Interviewer: A tyrosine in one of the target's helices lies against both the first and second helices of our 68-residue minibinder. The target is a glutathione transferase from the daisy family, Asteraceae.

Its sequence is: MPNDAYEKAQARFWVKFIAEKCHRAIFKVISSHGEEQAVAEAHEQLQFLENELNVRGNKFFGGDNIGLVDICAGYTVFWAGAAEEAIGTEVVVTKDKFPKIREWCDNCINCQVVKDGLPPRESLVAYYKGWFGKP

The binder starts as: SKEEIVEFFKKPFKLAPGMESEEIYESAVKILKIAAKAAGEEFSEEEIKEFKKELKEIRKEALKKKNQ

The two are predicted to dock like this:
């Protein structure tokens, strides 16, 4: 956990960015079944995060140890991926466009502490098919 | 803060509530606790029950909108 007031402020900023910008943009893509404008908006928001991860250059957001930002991001991408599978789209967080985000989130969800809180991917896909699936 | 953490983990359900699933709600509780620990926070059992209740209420409200 960072002891530096700067790093605490950065962590709070990026948690809010993920919640307010990334979450909303990603789920707009999902609810619209991949509408082009929604995809463009999601990619714009994700690019800000990709740039920040590249500048930091760490395995996790704050260094070598998993923290709050990492847990929030990994959770978001895990849920988004299941939702995309449920509706048959592949447009949001791809390795081709956002390799650092993808690798970062994979690192996060492979931590045992996070894995204990994630549902089976199949269960989450079924969860979203019931809502977004066409009758 | 604890409120910010709660709001973060409620957001996916507000945006896309999905089907009724106890397994998914229990997973949300687990990850809430994991995130709280990483932030140096801890939720009481009463706070956890309220979080889970709020998730179910979010779904009920979304169903009303979908069925309108």
């Amino acid at each position: 956990m960072p002891n530096d007031a700067y790093e605490k402020a950065q962590a709070r900023f990026w948690v809010k960015f993920i919640a307010e910008k990334c979450h909303r943009a990603i789920f707009k893509v999902i609810s619209s079944h991949g509408e082009e404008q929604a995809v463009a908006e999601a990619h714009e928001q994700l690019q800000f995060l990709e740039n920040e991860l590249n500048v930091r250059g760490n395995k996790f957001f704050g260094g070598d140890n998993i923290g709050l930002v990492d847990i929030c991001a990994g959770y978001t991408v895990f849920w988004a991926g299941a939702a995309e599978e449920a509706i048959g789209t592949e447009v949001v967080v791809t390795k081709d466009k956002f390799p650092k985000i993808r690798e970062w989130c994979d690192n996060c969800i492979n931590c045992q502490v996070v894995k204990d809180g994630l549902p089976p991917r199949e269960s989450l896909v079924a969860y979203y098919k019931g809502w977004f699936g066409k009758p | 803060s604890k409120e910010e953490i709660v709001e973060f983990f409620k957001k996916p359900f507000k945006l896309a509530p999905g089907m009724e699933s106890e397994e998914i709600y229990e997973s949300a509780v687990k990850i809430l606790k994991i995130a709280a620990k990483a932030a140096g926070e801890e939720f009481s059992e009463e706070e956890i029950k309220e979080f889970k209740k709020e998730l179910k209420e979010i779904r009920k409200e979304a169903l009303k909108k979908k069925n309108q």

How should we read changes around that tyrosine, Tyr75?

Designer: As predictions. The structures are modelled, and each outcome is a computed rating of the interface that no experiment has confirmed. Every trial puts mutations into the binder and compares the result with the parent sequence, the best design so far.

Interviewer: What happens with proline 12 to aspartate plus alanine 16 to proline?

Designer: The pair comes out far behind in the prediction. Pro12 rests on the target's His23 and Tyr75, and Ala16 on its Phe27, Tyr128 and Phe132. The mutant cannot be placed reliably, so a charge among rings and a stiffened loop both remain suspects.

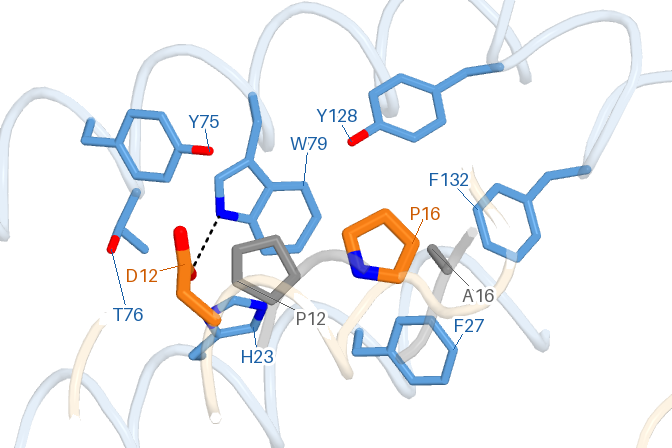
Proline 12 to aspartate and alanine 16 to proline near target His23, Tyr75 and Phe27, with old side chains gray, new ones orange and target residues blue. The close-ups each come from a single predicted structure, whose polar contacts are dashed; only those that persist from model to model count as bonds in the text.

Interviewer: And isoleucine 24 to valine, in the second helix?

Designer: That is predicted to be harmless, with no gain. Valine keeps the target's Trp79, Leu124 and Tyr127 but no longer reaches Pro119 or Ser123. The parent sequence stays.

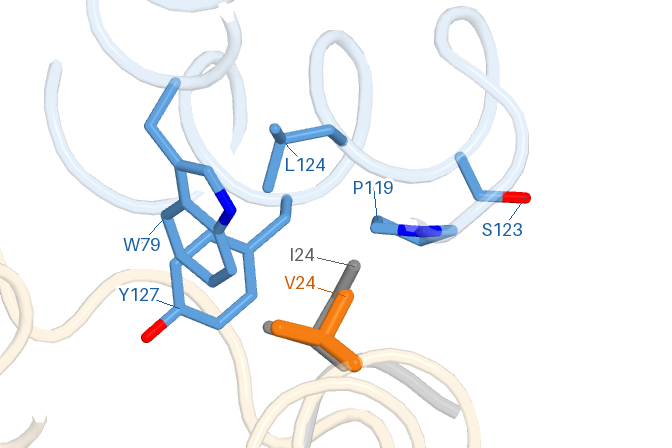
Isoleucine 24 to valine beside target Trp79, Leu124 and Tyr127.

Interviewer: What about isoleucine 24 to methionine?

Designer: It is level by the score, so isoleucine remains. Methionine gives up only the target's Trp79, while binder Met19 loses a backbone hydrogen bond to target Tyr127. This patch seems to accept several hydrophobic shapes.

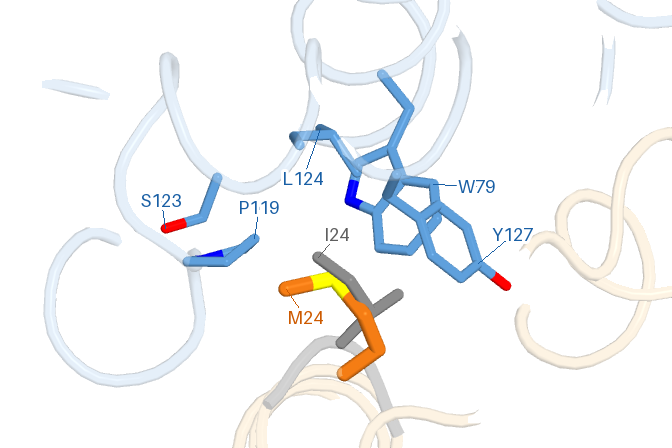
Isoleucine 24 to methionine among target Trp79, Pro119 and Tyr127.

Interviewer: How does isoleucine 34 to threonine fare?

Designer: The prediction is about even, and the mutation is not kept. Threonine still touches the target's Val113 and adds a hydrogen bond to its backbone, perhaps offsetting the smaller hydrophobic surface.

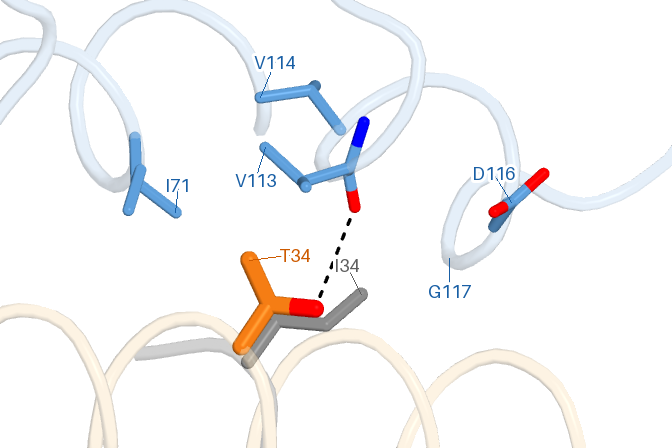
Isoleucine 34 to threonine next to target Val113.

Interviewer: In the first helix, phenylalanine 9 to isoleucine?

Designer: It is superior by the score and enters the parent sequence. Phenylalanine touches the target's Cys72 and Tyr75. Isoleucine leaves Cys72 but keeps Tyr75, now with a hydrogen bond from its own backbone. Binder Ile5 and Phe8 also reach target Leu68, so the helix may be settling differently.

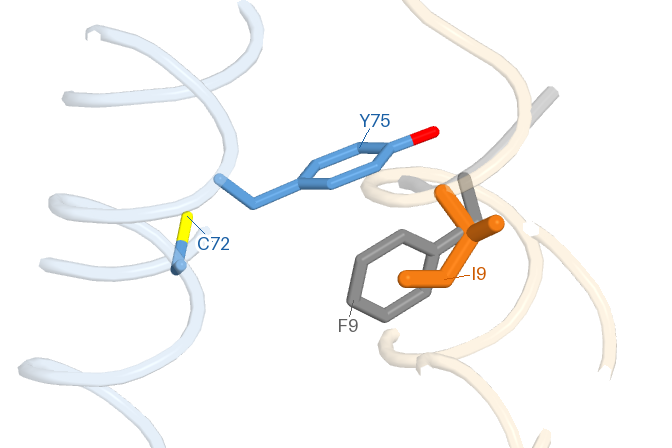
Phenylalanine 9 to isoleucine beside target Cys72 and Tyr75.

Interviewer: What does isoleucine 31 to methionine do?

Designer: This comes out ahead in the prediction and is carried forward. Both residues touch the target's Tyr75, Gly117 and Leu118. A flexible, unbranched chain might fit them more comfortably, but the contacts alone don't explain the gain.

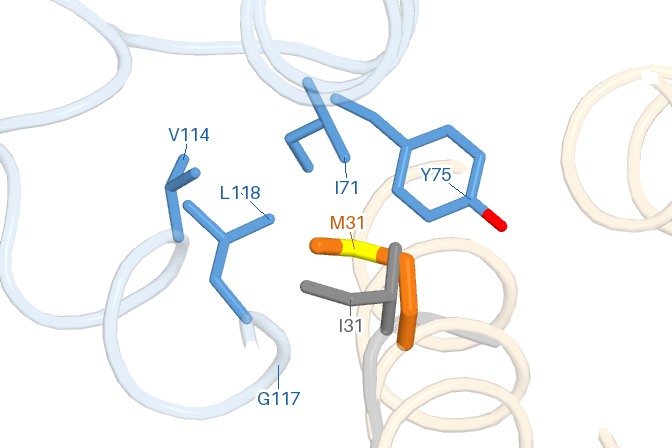
Isoleucine 31 to methionine among target Tyr75, Gly117 and Leu118.

Interviewer: And serine 27 to alanine?

Designer: It is predicted to be harmless, though no better, so serine stays. Either residue rests on the target's Pro119, suggesting that the hydroxyl matters little.

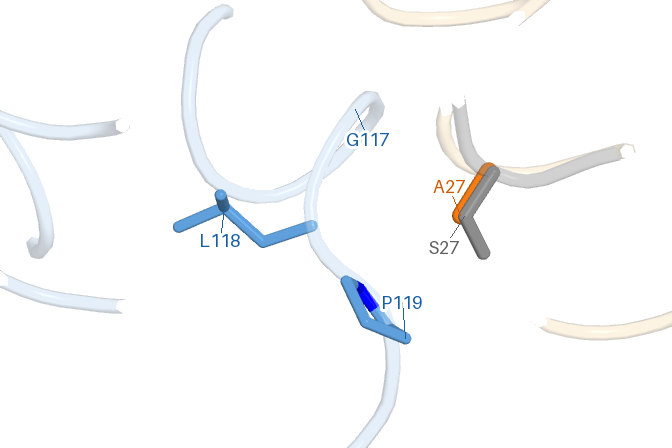
Serine 27 to alanine against target Pro119.

Interviewer: What about serine 27 to phenylalanine?

Designer: That is far inferior by the score. The ring adds the target's Trp79, Gly117 and Leu118 to Pro119, but binder Glu4 and Ile5 lose their contacts with target Arg12 and Leu68. Bulk here may lever the binder out of position.

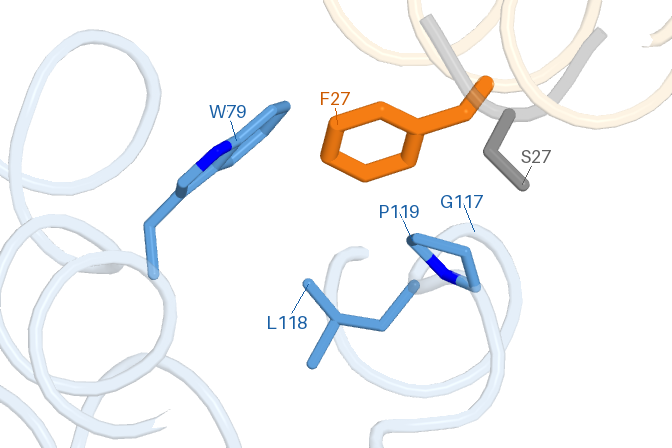
Serine 27 to phenylalanine near target Trp79, Gly117, Leu118 and Pro119.

Interviewer: How does isoleucine 9 to leucine compare?

Designer: Leucine comes out behind in the prediction. It keeps both the packing and the backbone hydrogen bond with the target's Tyr75, so the contacts offer no explanation. Isoleucine's branch close to the backbone may simply fit better.

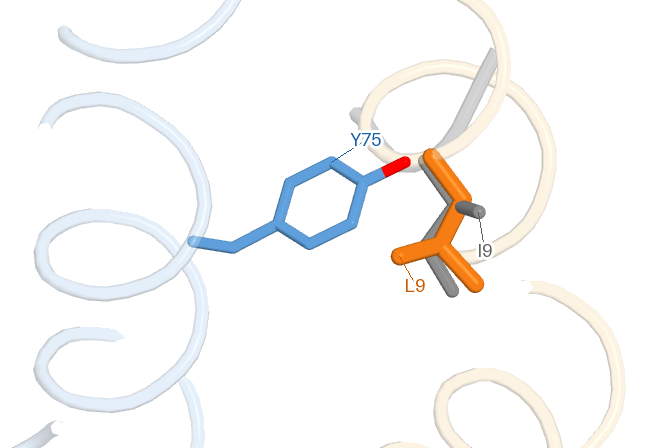
Isoleucine 9 to leucine beside target Tyr75.

Interviewer: Suppose isoleucine 5 to leucine comes with leucine 15 to isoleucine?

Designer: Together they are predicted to be harmful. Position 5 still touches the target's Leu68, and position 15 its His23, Arg24 and Phe27. Nearby contacts shift, but this trial cannot assign blame to either mutation.

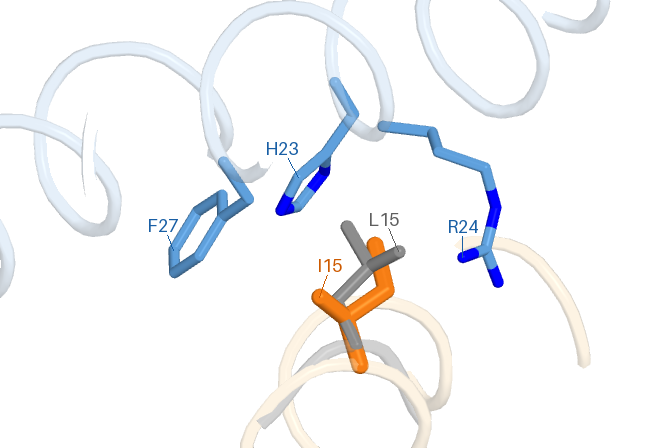
Leucine 15 to isoleucine, one of the paired mutations, by target His23, Arg24 and Phe27.

Interviewer: What about lysine 11 to methionine with lysine 66 to arginine?

Designer: The pair is superior by the score, and both join the parent sequence. Lys11 forms a salt bridge with the target's Glu20 but sits near its positive Arg24. Methionine lies against Ala19, Glu20 and His23 without that repulsion. In the third helix, Arg66 keeps lysine's packing on target Trp131 and the hydrogen bond to its backbone. Neither mutation can be credited alone.

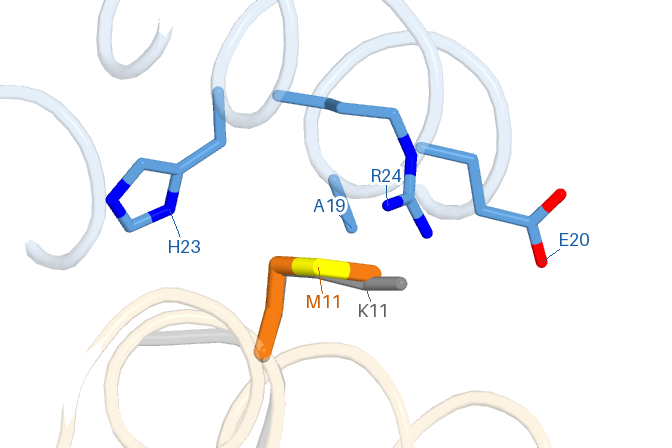
Lysine 11 to methionine, one of the paired mutations, among target Ala19, Glu20, His23 and Arg24.

Interviewer: And methionine 11 to glutamate with alanine 16 to phenylalanine?

Designer: They come out behind in the prediction. Glu11 trades contact with the target's Glu20 for a salt bridge to Arg24. Phe16 adds the target's Ile87 and Tyr128 to Phe27 and Phe132. The new contacts bring no net benefit, and either mutation could be responsible.

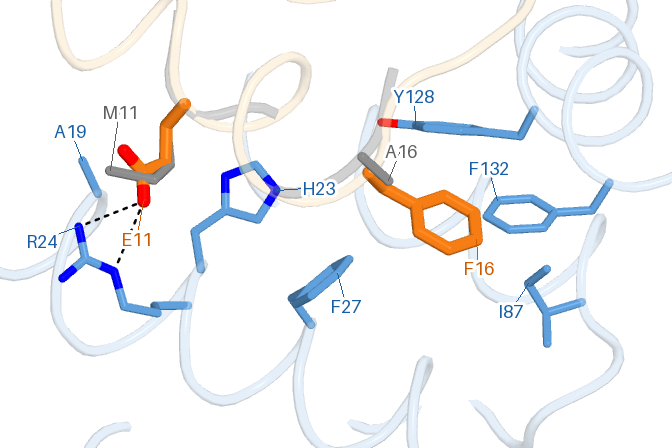
Methionine 11 to glutamate and alanine 16 to phenylalanine near target Arg24, Phe27, Ile87 and Phe132.

Interviewer: What does leucine 15 to isoleucine do alone?

Designer: It is inferior by the score, so it could account for the earlier pair's loss. Its target partners remain His23, Arg24 and Phe27 and don't reveal why. Branching near the backbone may suit this end of the helix poorly.

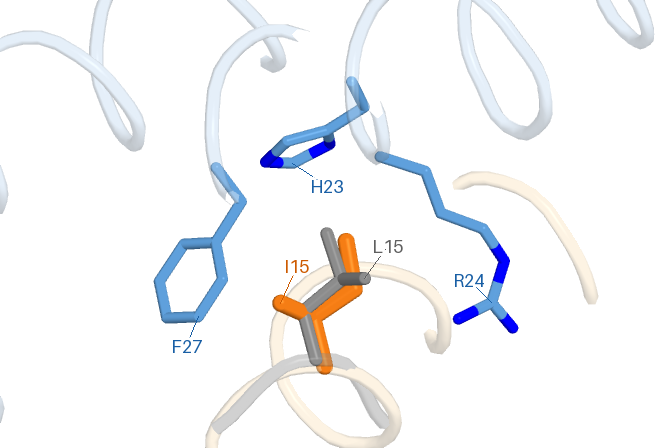
Leucine 15 to isoleucine against target His23, Arg24 and Phe27.

Interviewer: In the second helix, lysine 30 to phenylalanine?

Designer: That is predicted to be very harmful. Lysine only grazes the target's Asp116 and Gly117, whereas the ring presses against both. An acidic edge probably suits a flexible, positive side chain better than a large hydrophobic one.

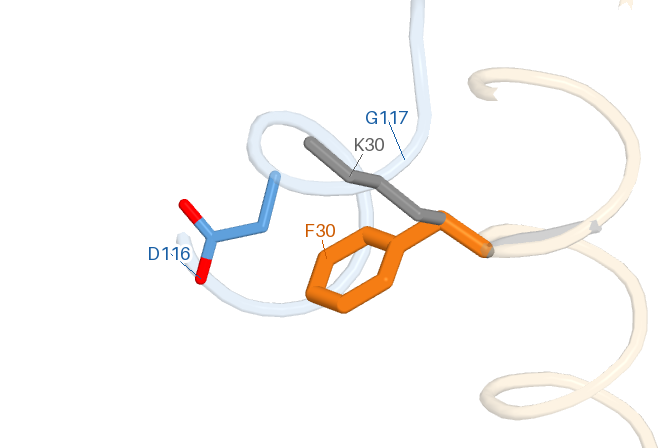
Lysine 30 to phenylalanine beside target Asp116 and Gly117.

Interviewer: How about alanine 38 to leucine?

Designer: The prediction puts it behind. Alanine just brushes the target's Gly67, Leu68 and Ile71, while leucine sits against Gly67 and Ile71. There may be too little room for it.

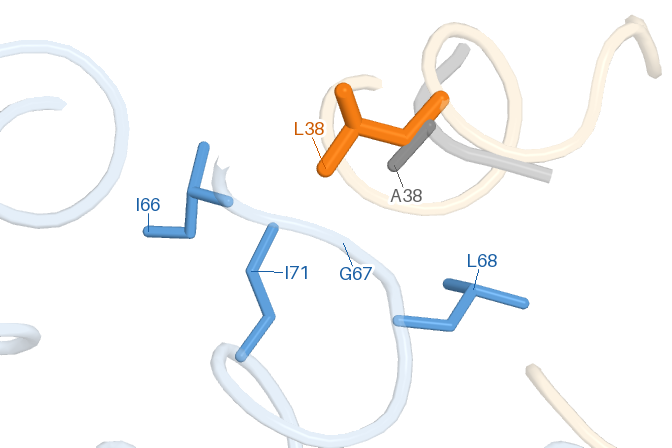
Alanine 38 to leucine near target Gly67, Leu68 and Ile71.

Interviewer: And leucine 15 to alanine together with alanine 62 to serine?

Designer: The combination is inferior by the score. Ala15 keeps the target's Phe27 but loses His23 and Arg24, while Ser62 still touches its Trp131. Lost packing at position 15 is a plausible cause, though the serine may contribute.

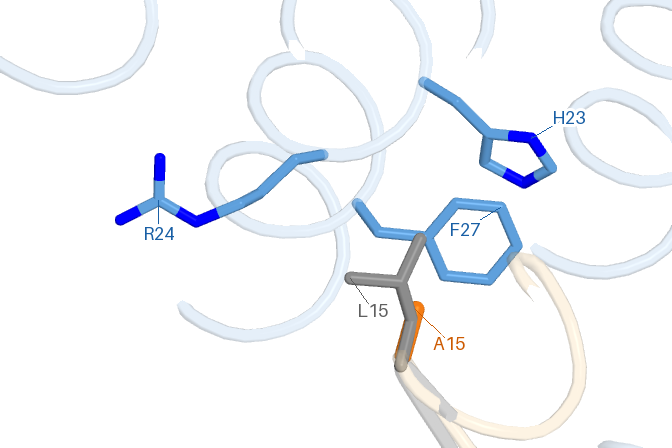
Leucine 15 to alanine, one of the paired mutations, by target His23, Arg24 and Phe27.

Interviewer: What happens with methionine 31 to leucine?

Designer: It is predicted to be harmful. Leucine keeps the target's Ile71, Tyr75 and Gly117 but loses Leu118. Isoleucine touches Leu118 and also trails methionine, so the unbranched shape may matter more than that particular contact.

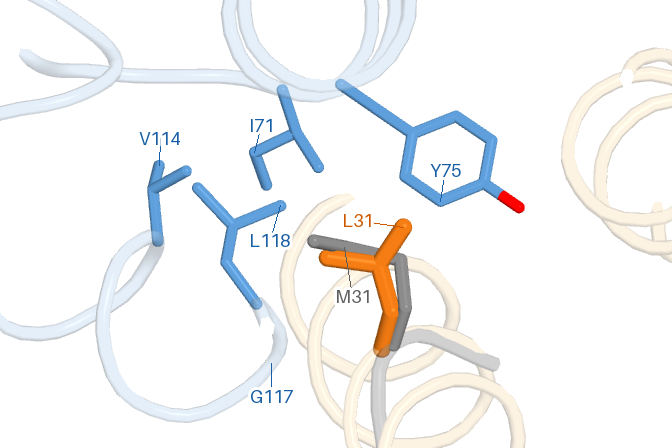
Methionine 31 to leucine among target Ile71, Tyr75, Gly117 and Leu118.

Interviewer: And methionine 11 to glutamate by itself?

Designer: Glutamate comes out behind in the prediction, despite its salt bridge to the target's Arg24. It loses contact with the target's Glu20, which shares its charge. With opposite charges flanking this position, a neutral side chain may be the better compromise.

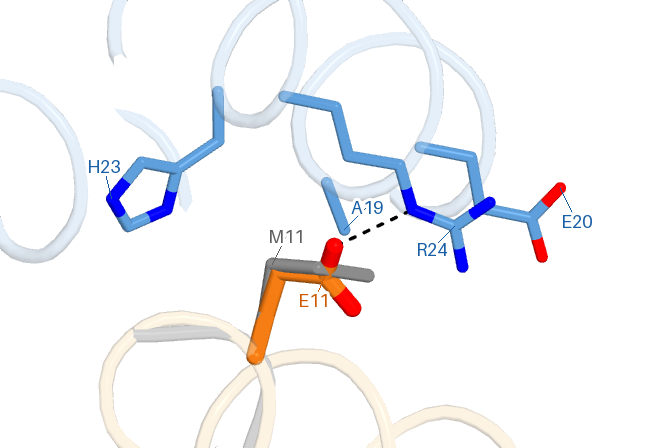
Methionine 11 to glutamate near target Glu20, His23 and Arg24.

Interviewer: What about proline 12 to leucine with alanine 38 to leucine?

Designer: That pair is far inferior by the score. Leu12 keeps the target's Trp79 but loses His23 and Tyr75, and binder Ile9 comes away from Tyr75 too. Leu38 again meets the target's Gly67 and Ile71. It costs less alone, which suggests that replacing the proline adds to the damage.

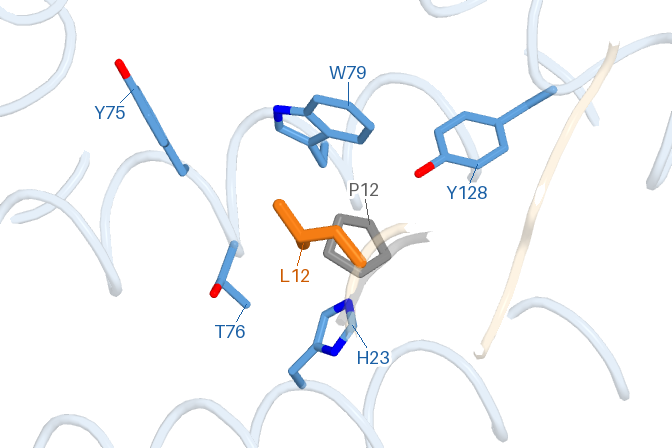
Proline 12 to leucine, one of the paired mutations, near target His23, Tyr75 and Trp79.

Interviewer: Which design is best overall?

Designer: The one combining phenylalanine 9 to isoleucine, isoleucine 31 to methionine, lysine 11 to methionine and lysine 66 to arginine. It comes out far ahead of the start, with a confidently predicted interface.

Its sequence is: SKEEIVEFIKMPFKLAPGMESEEIYESAVKMLKIAAKAAGEEFSEEEIKEFKKELKEIRKEALKKRNQ

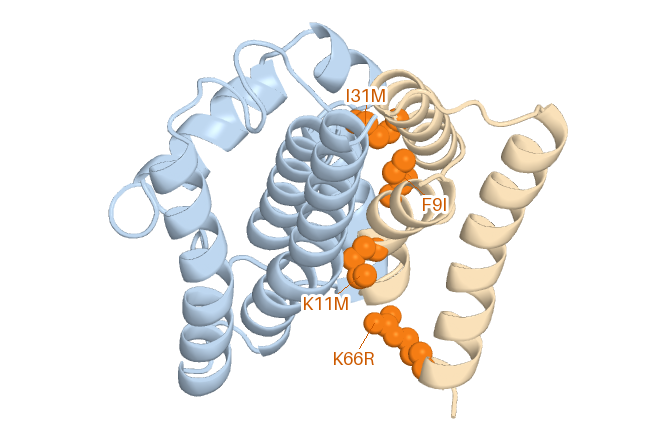
The final complex, with the target pale blue, the binder pale orange and side chains that differ from the start as orange spheres.

Interviewer: So what does this target want from a binder?

Designer: The predictions favor closely fitted, mostly hydrophobic side chains. Around the target's Tyr75, that means isoleucine at binder position 9, methionine at 31 and probably proline at 12, although the proline is only ever replaced alongside another mutation. Along the target's Glu20, His23 and Arg24, they favor neutral methionine at 11 and leucine at 15.

Binder position 24 accepts isoleucine, valine or methionine against target Leu124 and Tyr127, and position 34 accepts isoleucine or threonine. The modelled interface also uses backbone hydrogen bonds from the binder's loop to target Tyr127, and binder Pro17, Ala62, Leu63 and Arg66 against target Trp131, though their individual worth is untested.

The predictions favor keeping binder positions 27 and 38 small, and avoiding phenylalanine at 30 and glutamate at 11. Extra contacts from bulkier residues repeatedly fail to help, and even exchanging leucine and isoleucine can cost something.